# Designing a minibinder for an acyl carrier protein

The target is the acyl carrier protein of Amycolatopsis magusensis.

Target sequence: MEKSTLADPREAEHLAEIADIVADLLSTTPERAAAAEDLLADFGIDSLVLIELFIRLERRYAVSISEDNITAVTSLRSVYEIVAERAGWLA

Starting binder: SRSRRRLRHAIADYLARNGSPDPEEDAEIAERALHLLEARGVDPDELLSELERSGDPREVGRELNRRFA

Folding the sequences together gives this model.
């Protein structure tokens, strides 16, 4: 059991999957999505797009994400953290 | 309420006009947006009045961003 330095043993795989989902939704590349400091501002999108993102993440990972999390979304990392908590990835 | 229903339709119409062709998904997005507005204490009558006063149905996205910020 590895519990010392890793919170999610599949973090890189999960980040790559989430980057693909975000990139598809924003009609961009995973690299550009990962580079954004603020997804809403950098891509000029509204909060309804974030609700759609949550629906897709819920379906992909079989979790429930409260829309209250919209204000927590900044970077791709923030999206990963929201999903990781709900999915129980953090050991 | 009638105001909640009218606001839901305004959001769904906005989504459809802005290139979201799946009406079932648009309805789900609209319902979730309404749930968030209600959780934030936004009065649907007041928001509808603001949207009608602007006369621009594209204002929906901007108003939602303002309320969810």
């Amino acid at each position: 059991m590895e519990k010392s330095t890793l919170a999610d043993p599949r973090e890189a795989e999960h980040l790559a999957e989430i980057a693909d989902i975000v990139a598809d939704l924003l009609s961009t590349t995973p690299e550009r999505a990962a580079a954004a400091e603020d997804l809403l501002a950098d891509f000029g999108i509204d909060s309804l797009v974030l609700i759609e993102l949550f629906i897709r993440l819920e379906r992909r990972y079989a979790v429930s994400i409260s829309e209250d999390n919209i204000t927590a979304v900044t970077s791709l990392r923030s999206v990963y953290e929201i999903v990781a908590e709900r999915a129980g990835w953090l050991a | 309420s009638r105001s909640r229903r009218r606001l839901r339709h305004a959001i769904a119409d906005y989504l459809a006009r802005n290139g979201s062709p799946d009406p079932e998904e648009d309805a789900e997005i609209a319902e979730r947006a309404l749930h968030l507005l209600e959780a934030r204490g936004v009065d649907p009558d007041e928001l509808l009045s603001e949207l009608e006063r602007s006369g621009d149905p594209r204002e929906v996205g901007r108003e939602l961003n303002r309320r969810f910020a």

All structures and binding outcomes here are computed predictions, not measurements.

## The binder's helices around target Leu48 and Ile51

Is the binder variant with R32V, L36F and L64R affinity-enhancing, affinity-reducing or neutral?

Strongly affinity-reducing, by prediction. In the starting binder, Arg32 forms salt bridges with target Glu58 and Glu67, Leu36 lies against target Glu67, and Leu64 touches target Leu48. The variant has no reliable modelled placement. Removing the bridging charge and putting a new charge beside a leucine could both contribute.

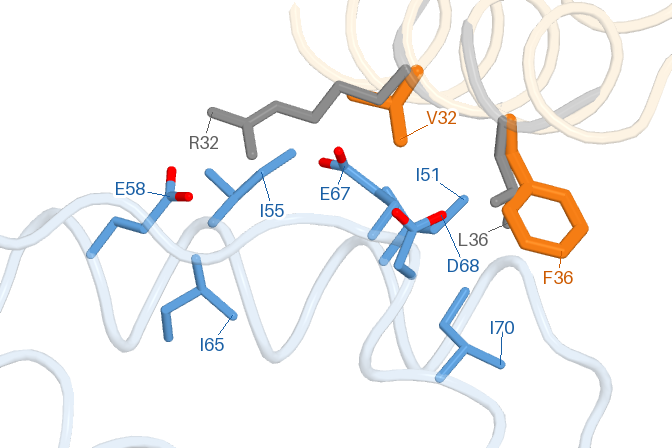
R32V and L36F are overlaid on the earlier pose near target Ile51, Glu58 and Glu67, with old side chains gray, new ones orange and target residues blue. These views use one predicted model apiece and draw its polar contacts as dashes; some don't hold up in repeat predictions, and the text doesn't count them.

What would you expect from I29L, H35S, N65L and F68Y?

Expect much weaker binding. Binder Ile29 normally nestles among target Leu48, Ile51 and Glu52. Binder Asn65 hydrogen-bonds to target Ser47, which binder Phe68 also touches, while binder His35 makes no lasting contact. No dependable complex emerges, so blame is uncertain, although leucine cannot supply asparagine's side-chain hydrogen bonds.

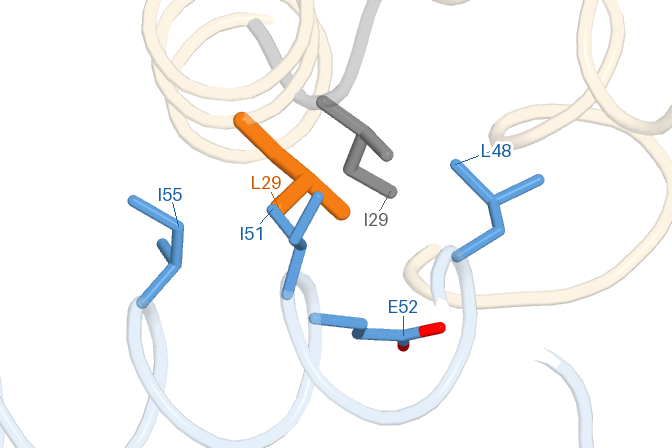
I29L is shown with target Leu48, Ile51, Glu52 and Ile55.

Can I order I11S, I29R and F68Y without worrying about losing binding?

No, predicted binding drops sharply. Binder Ile11 and Ile29 originally help cover target Leu48, and binder Phe68 meets target Ser47. The variant cannot be placed with confidence, plausibly because serine and arginine make poor surroundings for a nonpolar side chain.

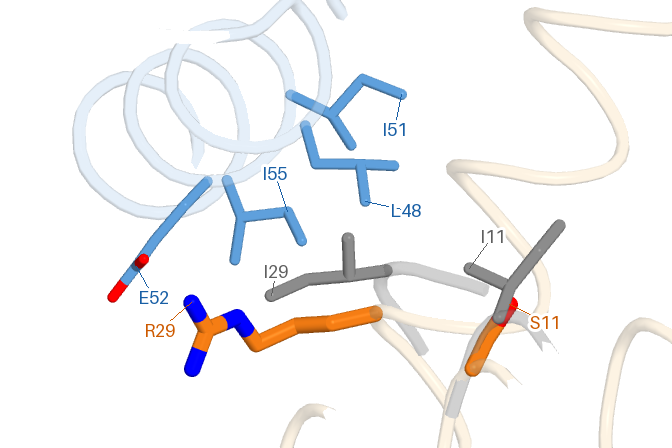
I29R and I11S are overlaid on the earlier pose beside target Leu48 and Ile51.

## Binder helix 2 and the C-terminal end

How would you classify the combination of E25L, L36M, F68L and A69L?

Affinity-enhancing in the model. Binder Glu25 had a salt bridge with target Arg56 but sat near the like charge of target Glu52. Leu25 gives up both and rests against target Glu52 and Ile55. Binder Met36 keeps target Glu67 and adds Ile51 and Ile70, while binder Leu68 still meets target Ser47. Where binder Ala69 only grazed target Thr71, Leu69 reaches target Ser47 and Ile70.

Less repulsion and broader nonpolar contact may share the credit. This design becomes the template, the best so far, on which subsequent rounds build.

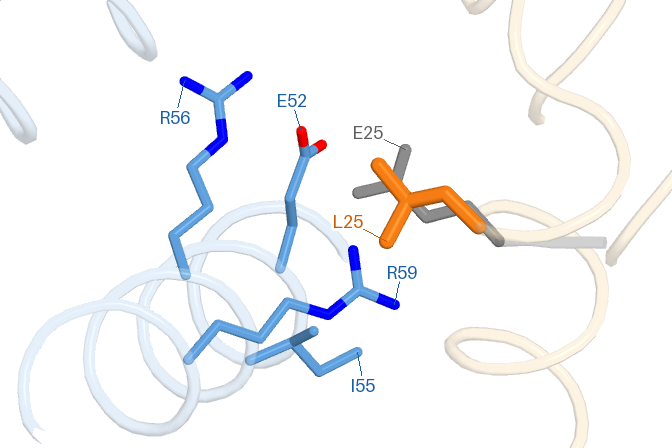
E25L is shown with target Glu52, Ile55, Arg56 and Arg59.

What should happen if the template receives L15W, R32L and M36K?

Expect weaker binding. Binder Trp15 keeps target Leu48 and adds Val49. Binder Lys36 trades contact with target Glu67 for hydrogen bonds to the target backbone at Ser66 and Asp68. Binder Leu32 retains target Ile51 and Ile55 but cannot form arginine's salt bridges, a loss that may outweigh the additions.

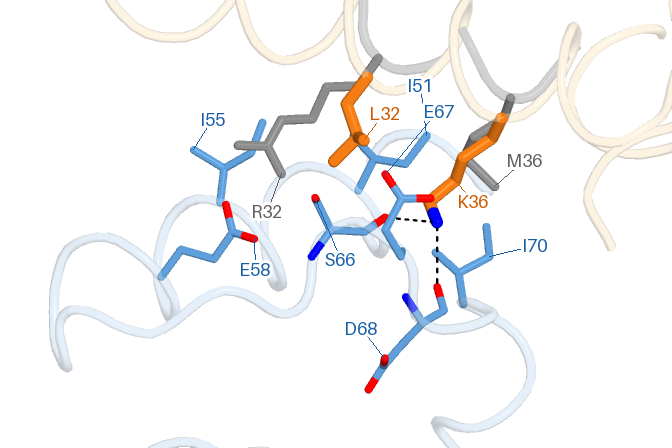
R32L and M36K appear with target Glu58, Ser66, Glu67 and Asp68.

Can I make L15F, R40H and L69K without sacrificing binding?

No, a large drop is predicted. Binder Phe15 still touches target Leu48, but binder His40 loses a marginal contact with target Ile70, and binder Lys69 leaves target Ser47 and Ile70. Binder Tyr14 and Ile29 also come away from target Leu48. A charged terminal side chain may suit this patch less well than leucine.

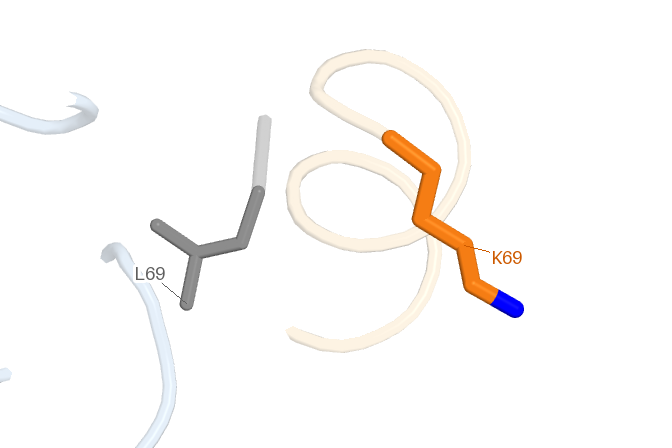
L69K is shown with the old binder overlaid on the new pose and no target residue near enough to draw.

## The target face from Ser47 to Arg59

Do Y14V, E28S, I29E and L68F together enhance affinity, reduce it or leave it alone?

They greatly reduce predicted affinity, leaving no trustworthy bound structure. In the template, binder Tyr14 touches target Leu48, binder Leu68 touches target Ser47, and binder Glu28 pairs with target Arg59. Serine cannot keep that charge pair, and I29E would put an acid among nonpolar groups and near target Glu52, probably a poor fit.

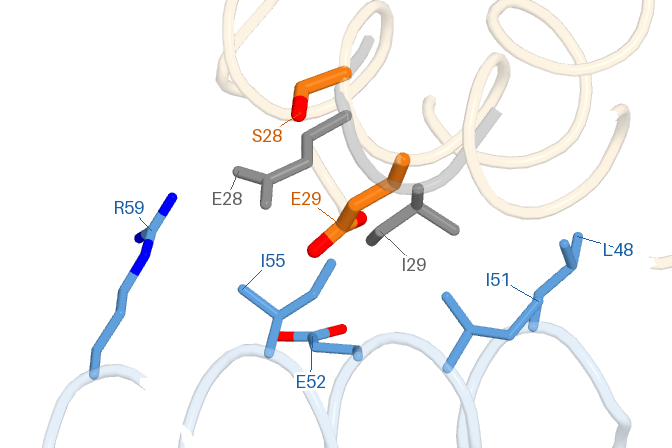
I29E and E28S are overlaid on the earlier pose near target Leu48, Glu52 and Arg59.

What would you expect of E28Y, A33V, R40E and N65W?

Expect far weaker binding. Binder Trp65 reaches target Leu40, Leu50, Ile70 and Thr71 but forfeits the hydrogen bonds to target Ser47. Binder Val33 meets target Leu48 and Ile51 more fully than alanine did, binder Tyr28 loses the salt bridge, and binder Glu40 makes no steady contact. The binder shifts, taking its Ile29 off target Leu48 and Ile51, so added bulk may disturb the existing fit.

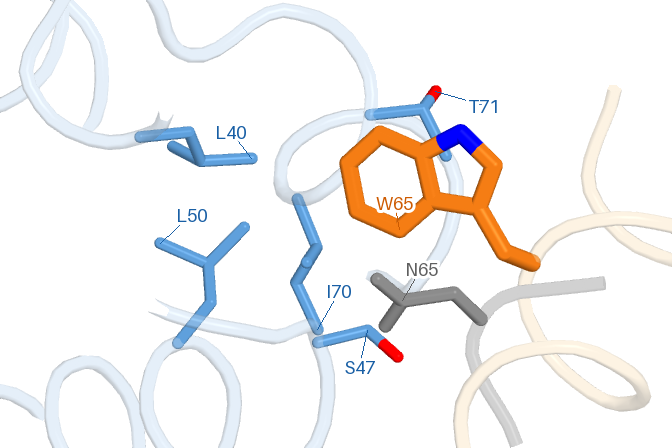
N65W is shown near target Leu40, Ser47, Leu50 and Ile70, with the old binder overlaid on the new pose.

Can I order L15M, L25F, E28K and R32K and count on keeping binding?

No, modelled binding falls steeply. Binder Met15 stays on target Leu48, and binder Phe25 adds target Arg56 and Arg59. However, E28K reverses the charge facing target Arg59, and binder Lys32 bridges to target Glu58 but no longer Glu67. A new salt bridge from binder Glu24 to target Arg59 apparently does not compensate.

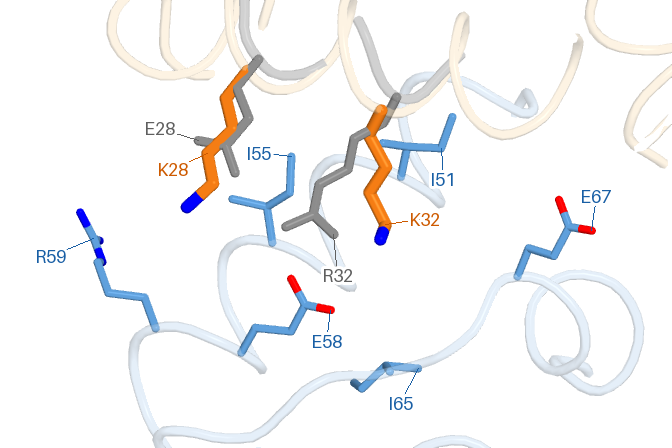
R32K and E28K appear with target Glu58, Arg59 and Glu67.

Would you class I29W, L64T and L69F as enhancing, reducing or neutral?

Reducing, by a wide predicted margin. The template's Ile29 and Leu64 flank target Leu48, while its Leu69 lies against target Ser47 and Ile70. Tryptophan may be too large and threonine too small and polar, but without a credible pose these remain guesses.

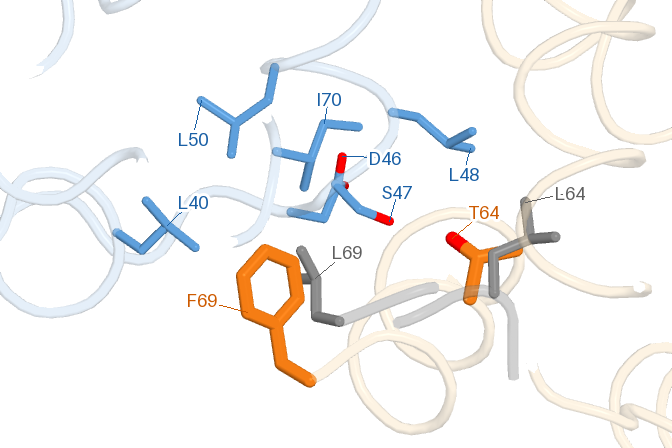
L69F and L64T are shown with target Ser47, Leu48 and Ile70.

How would you expect binding to respond to L15M, E28V and R32H?

Expect it to weaken. Nonpolar contacts survive: binder Met15 touches target Leu48, and binder Val28 and His32 both touch target Ile55. The salt bridges to target Glu58, Arg59 and Glu67 disappear, suggesting that packing alone does not satisfy this charged edge.

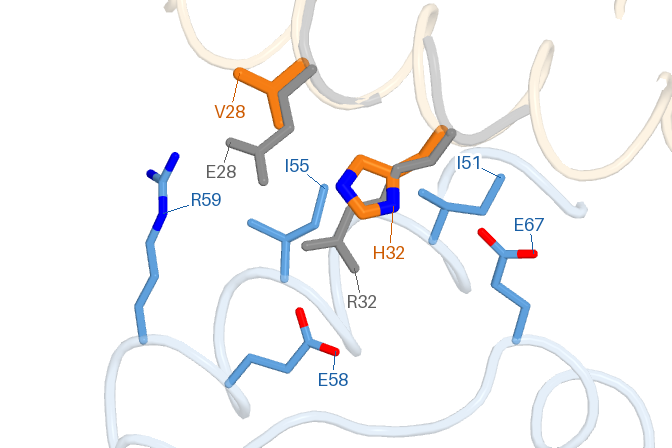
R32H and E28V appear with target Ile55, Glu58, Arg59 and Glu67.

Is it safe for binding to order L25F, E28Y and R32Q?

No, computed binding is much weaker. Binder Phe25 gains target Arg59, and binder Tyr28 and Gln32 stay against target Ile55, but the same salt bridges vanish. Gln32 also loses target Ile51, and binder Ile29 loses target Leu48. Aromatic surface seems a poor substitute for matched charges here.

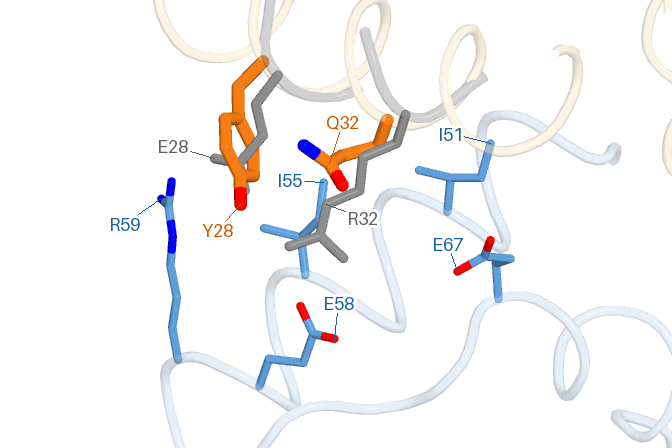
R32Q and E28Y are shown with target Ile55, Glu58, Arg59 and Glu67.

## Binder helix 4 and its surroundings

Is the I29L, M36V and L64Y variant affinity-enhancing, affinity-reducing or neutral?

Markedly affinity-reducing, as modelled. Binder Leu29 misses target Leu48, and the shorter binder Val36 keeps target Glu67 but loses Ile51 and Ile70. Binder Tyr64 holds target Leu48 and adds Ser47. Side-chain shape and reach appear to matter, even when one nonpolar residue replaces another.

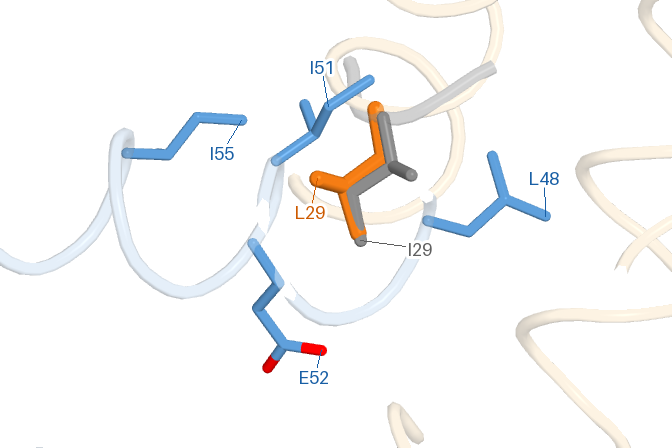
I29L appears beside target Leu48, Ile51, Glu52 and Ile55.

What would you expect if N18Q, V60L and N65D were applied?

Expect stronger binding. Binder positions 18 and 60 have no persistent target contact before or after. Binder Asp65, like asparagine, touches target Asp46 and hydrogen-bonds to the backbone and side chain of target Ser47, so the contacts do not explain the gain. A carboxylate may suit the exposed backbone amides at the start of this target helix, but no mutation is tested alone. All three enter the template.

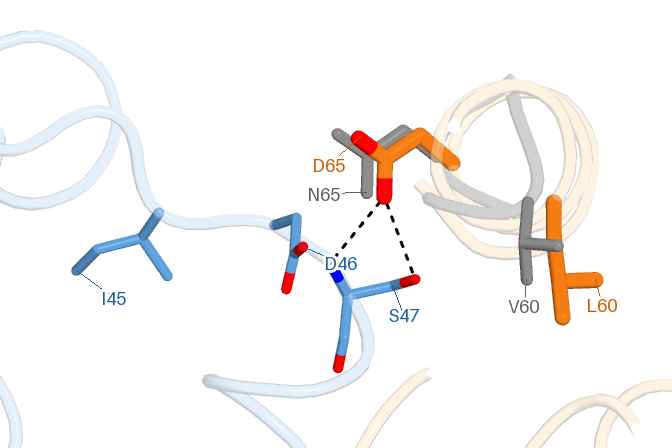
N65D and V60L are shown with target Ile45, Asp46 and Ser47.

Can I add R32S, R40S and L69Y without risking binding?

No, the prediction is a severe loss. Binder Ser32 offers only a hydrogen bond to target Glu67 in place of arginine's packing and salt bridges. Binder Ser40 no longer brushes target Ile70, binder Tyr69 exchanges target Ile70 for Thr71, and binder Leu68 leaves target Ser47. Lost charge pairing and poorer packing probably combine.

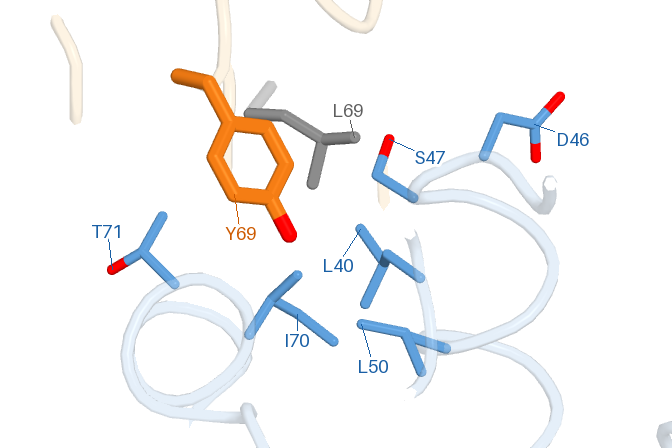
L69Y appears with target Ser47, Ile70 and Thr71.

How should L25Q, A33F, L64K and D65N be classified?

As heavily affinity-reducing, by prediction. Binder Gln25 swaps target Glu52 for Arg59, binder Lys64 disengages, and binder Asn65 now only skims target Ser47. Binder Phe33 presses against target Ser47, Leu48 and Ile51, while binder Leu15 and Ile29 lose target Leu48. The ring may wedge the surfaces apart. Asparagine made the hydrogen bonds in earlier templates, so that reversion alone is unlikely to explain their loss.

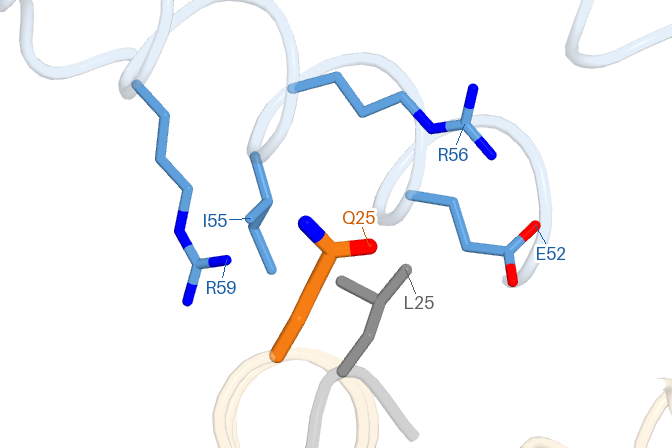
L25Q is shown with target Glu52, Ile55, Arg56 and Arg59.

## The whole interface

The best design carries E25L, L36M, F68L and A69L together with N18Q, V60L and N65D. It is predicted to bind far better than the starting binder, through a confidently modelled interface.

Final binder: SRSRRRLRHAIADYLARQGSPDPELDAEIAERALHMLEARGVDPDELLSELERSGDPRELGRELDRRLL

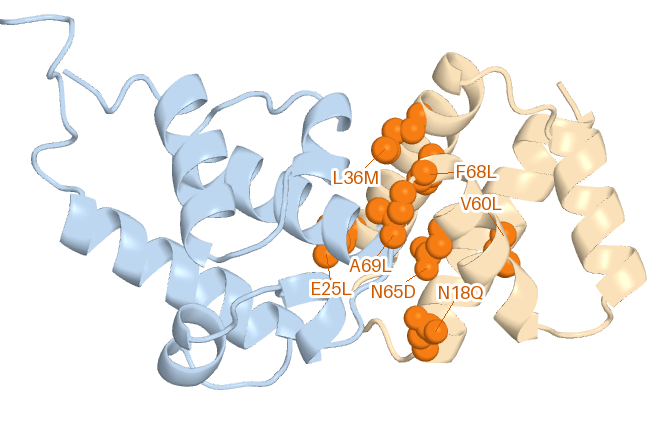
The final complex has the target in pale blue and the binder in pale orange, with side chains that differ from the start as orange spheres.

The predictions favor a nonpolar enclosure for target Leu48, built from binder Ile11, Tyr14, Leu15, Ile29 and Leu64. Binder Leu25 extends the packing to target Ile55, binder Met36 reaches target Ile51 and Ile70, and binder Leu68 and Leu69 cover target Ser47, with Leu69 also meeting target Ile70.

Among polar contacts, they favor binder Arg32 bridging target Glu58 and Glu67, binder Glu28 opposite target Arg59, and a small hydrogen-bond acceptor such as binder Asp65 at target Ser47.

They disfavor replacing binder Glu28, Ile29, Arg32 or Leu64, putting charges around target Leu48, shortening binder Met36, and placing large rings at binder positions 33, 65 or 69. Because every round combines mutations, these preferences for single positions remain inferences.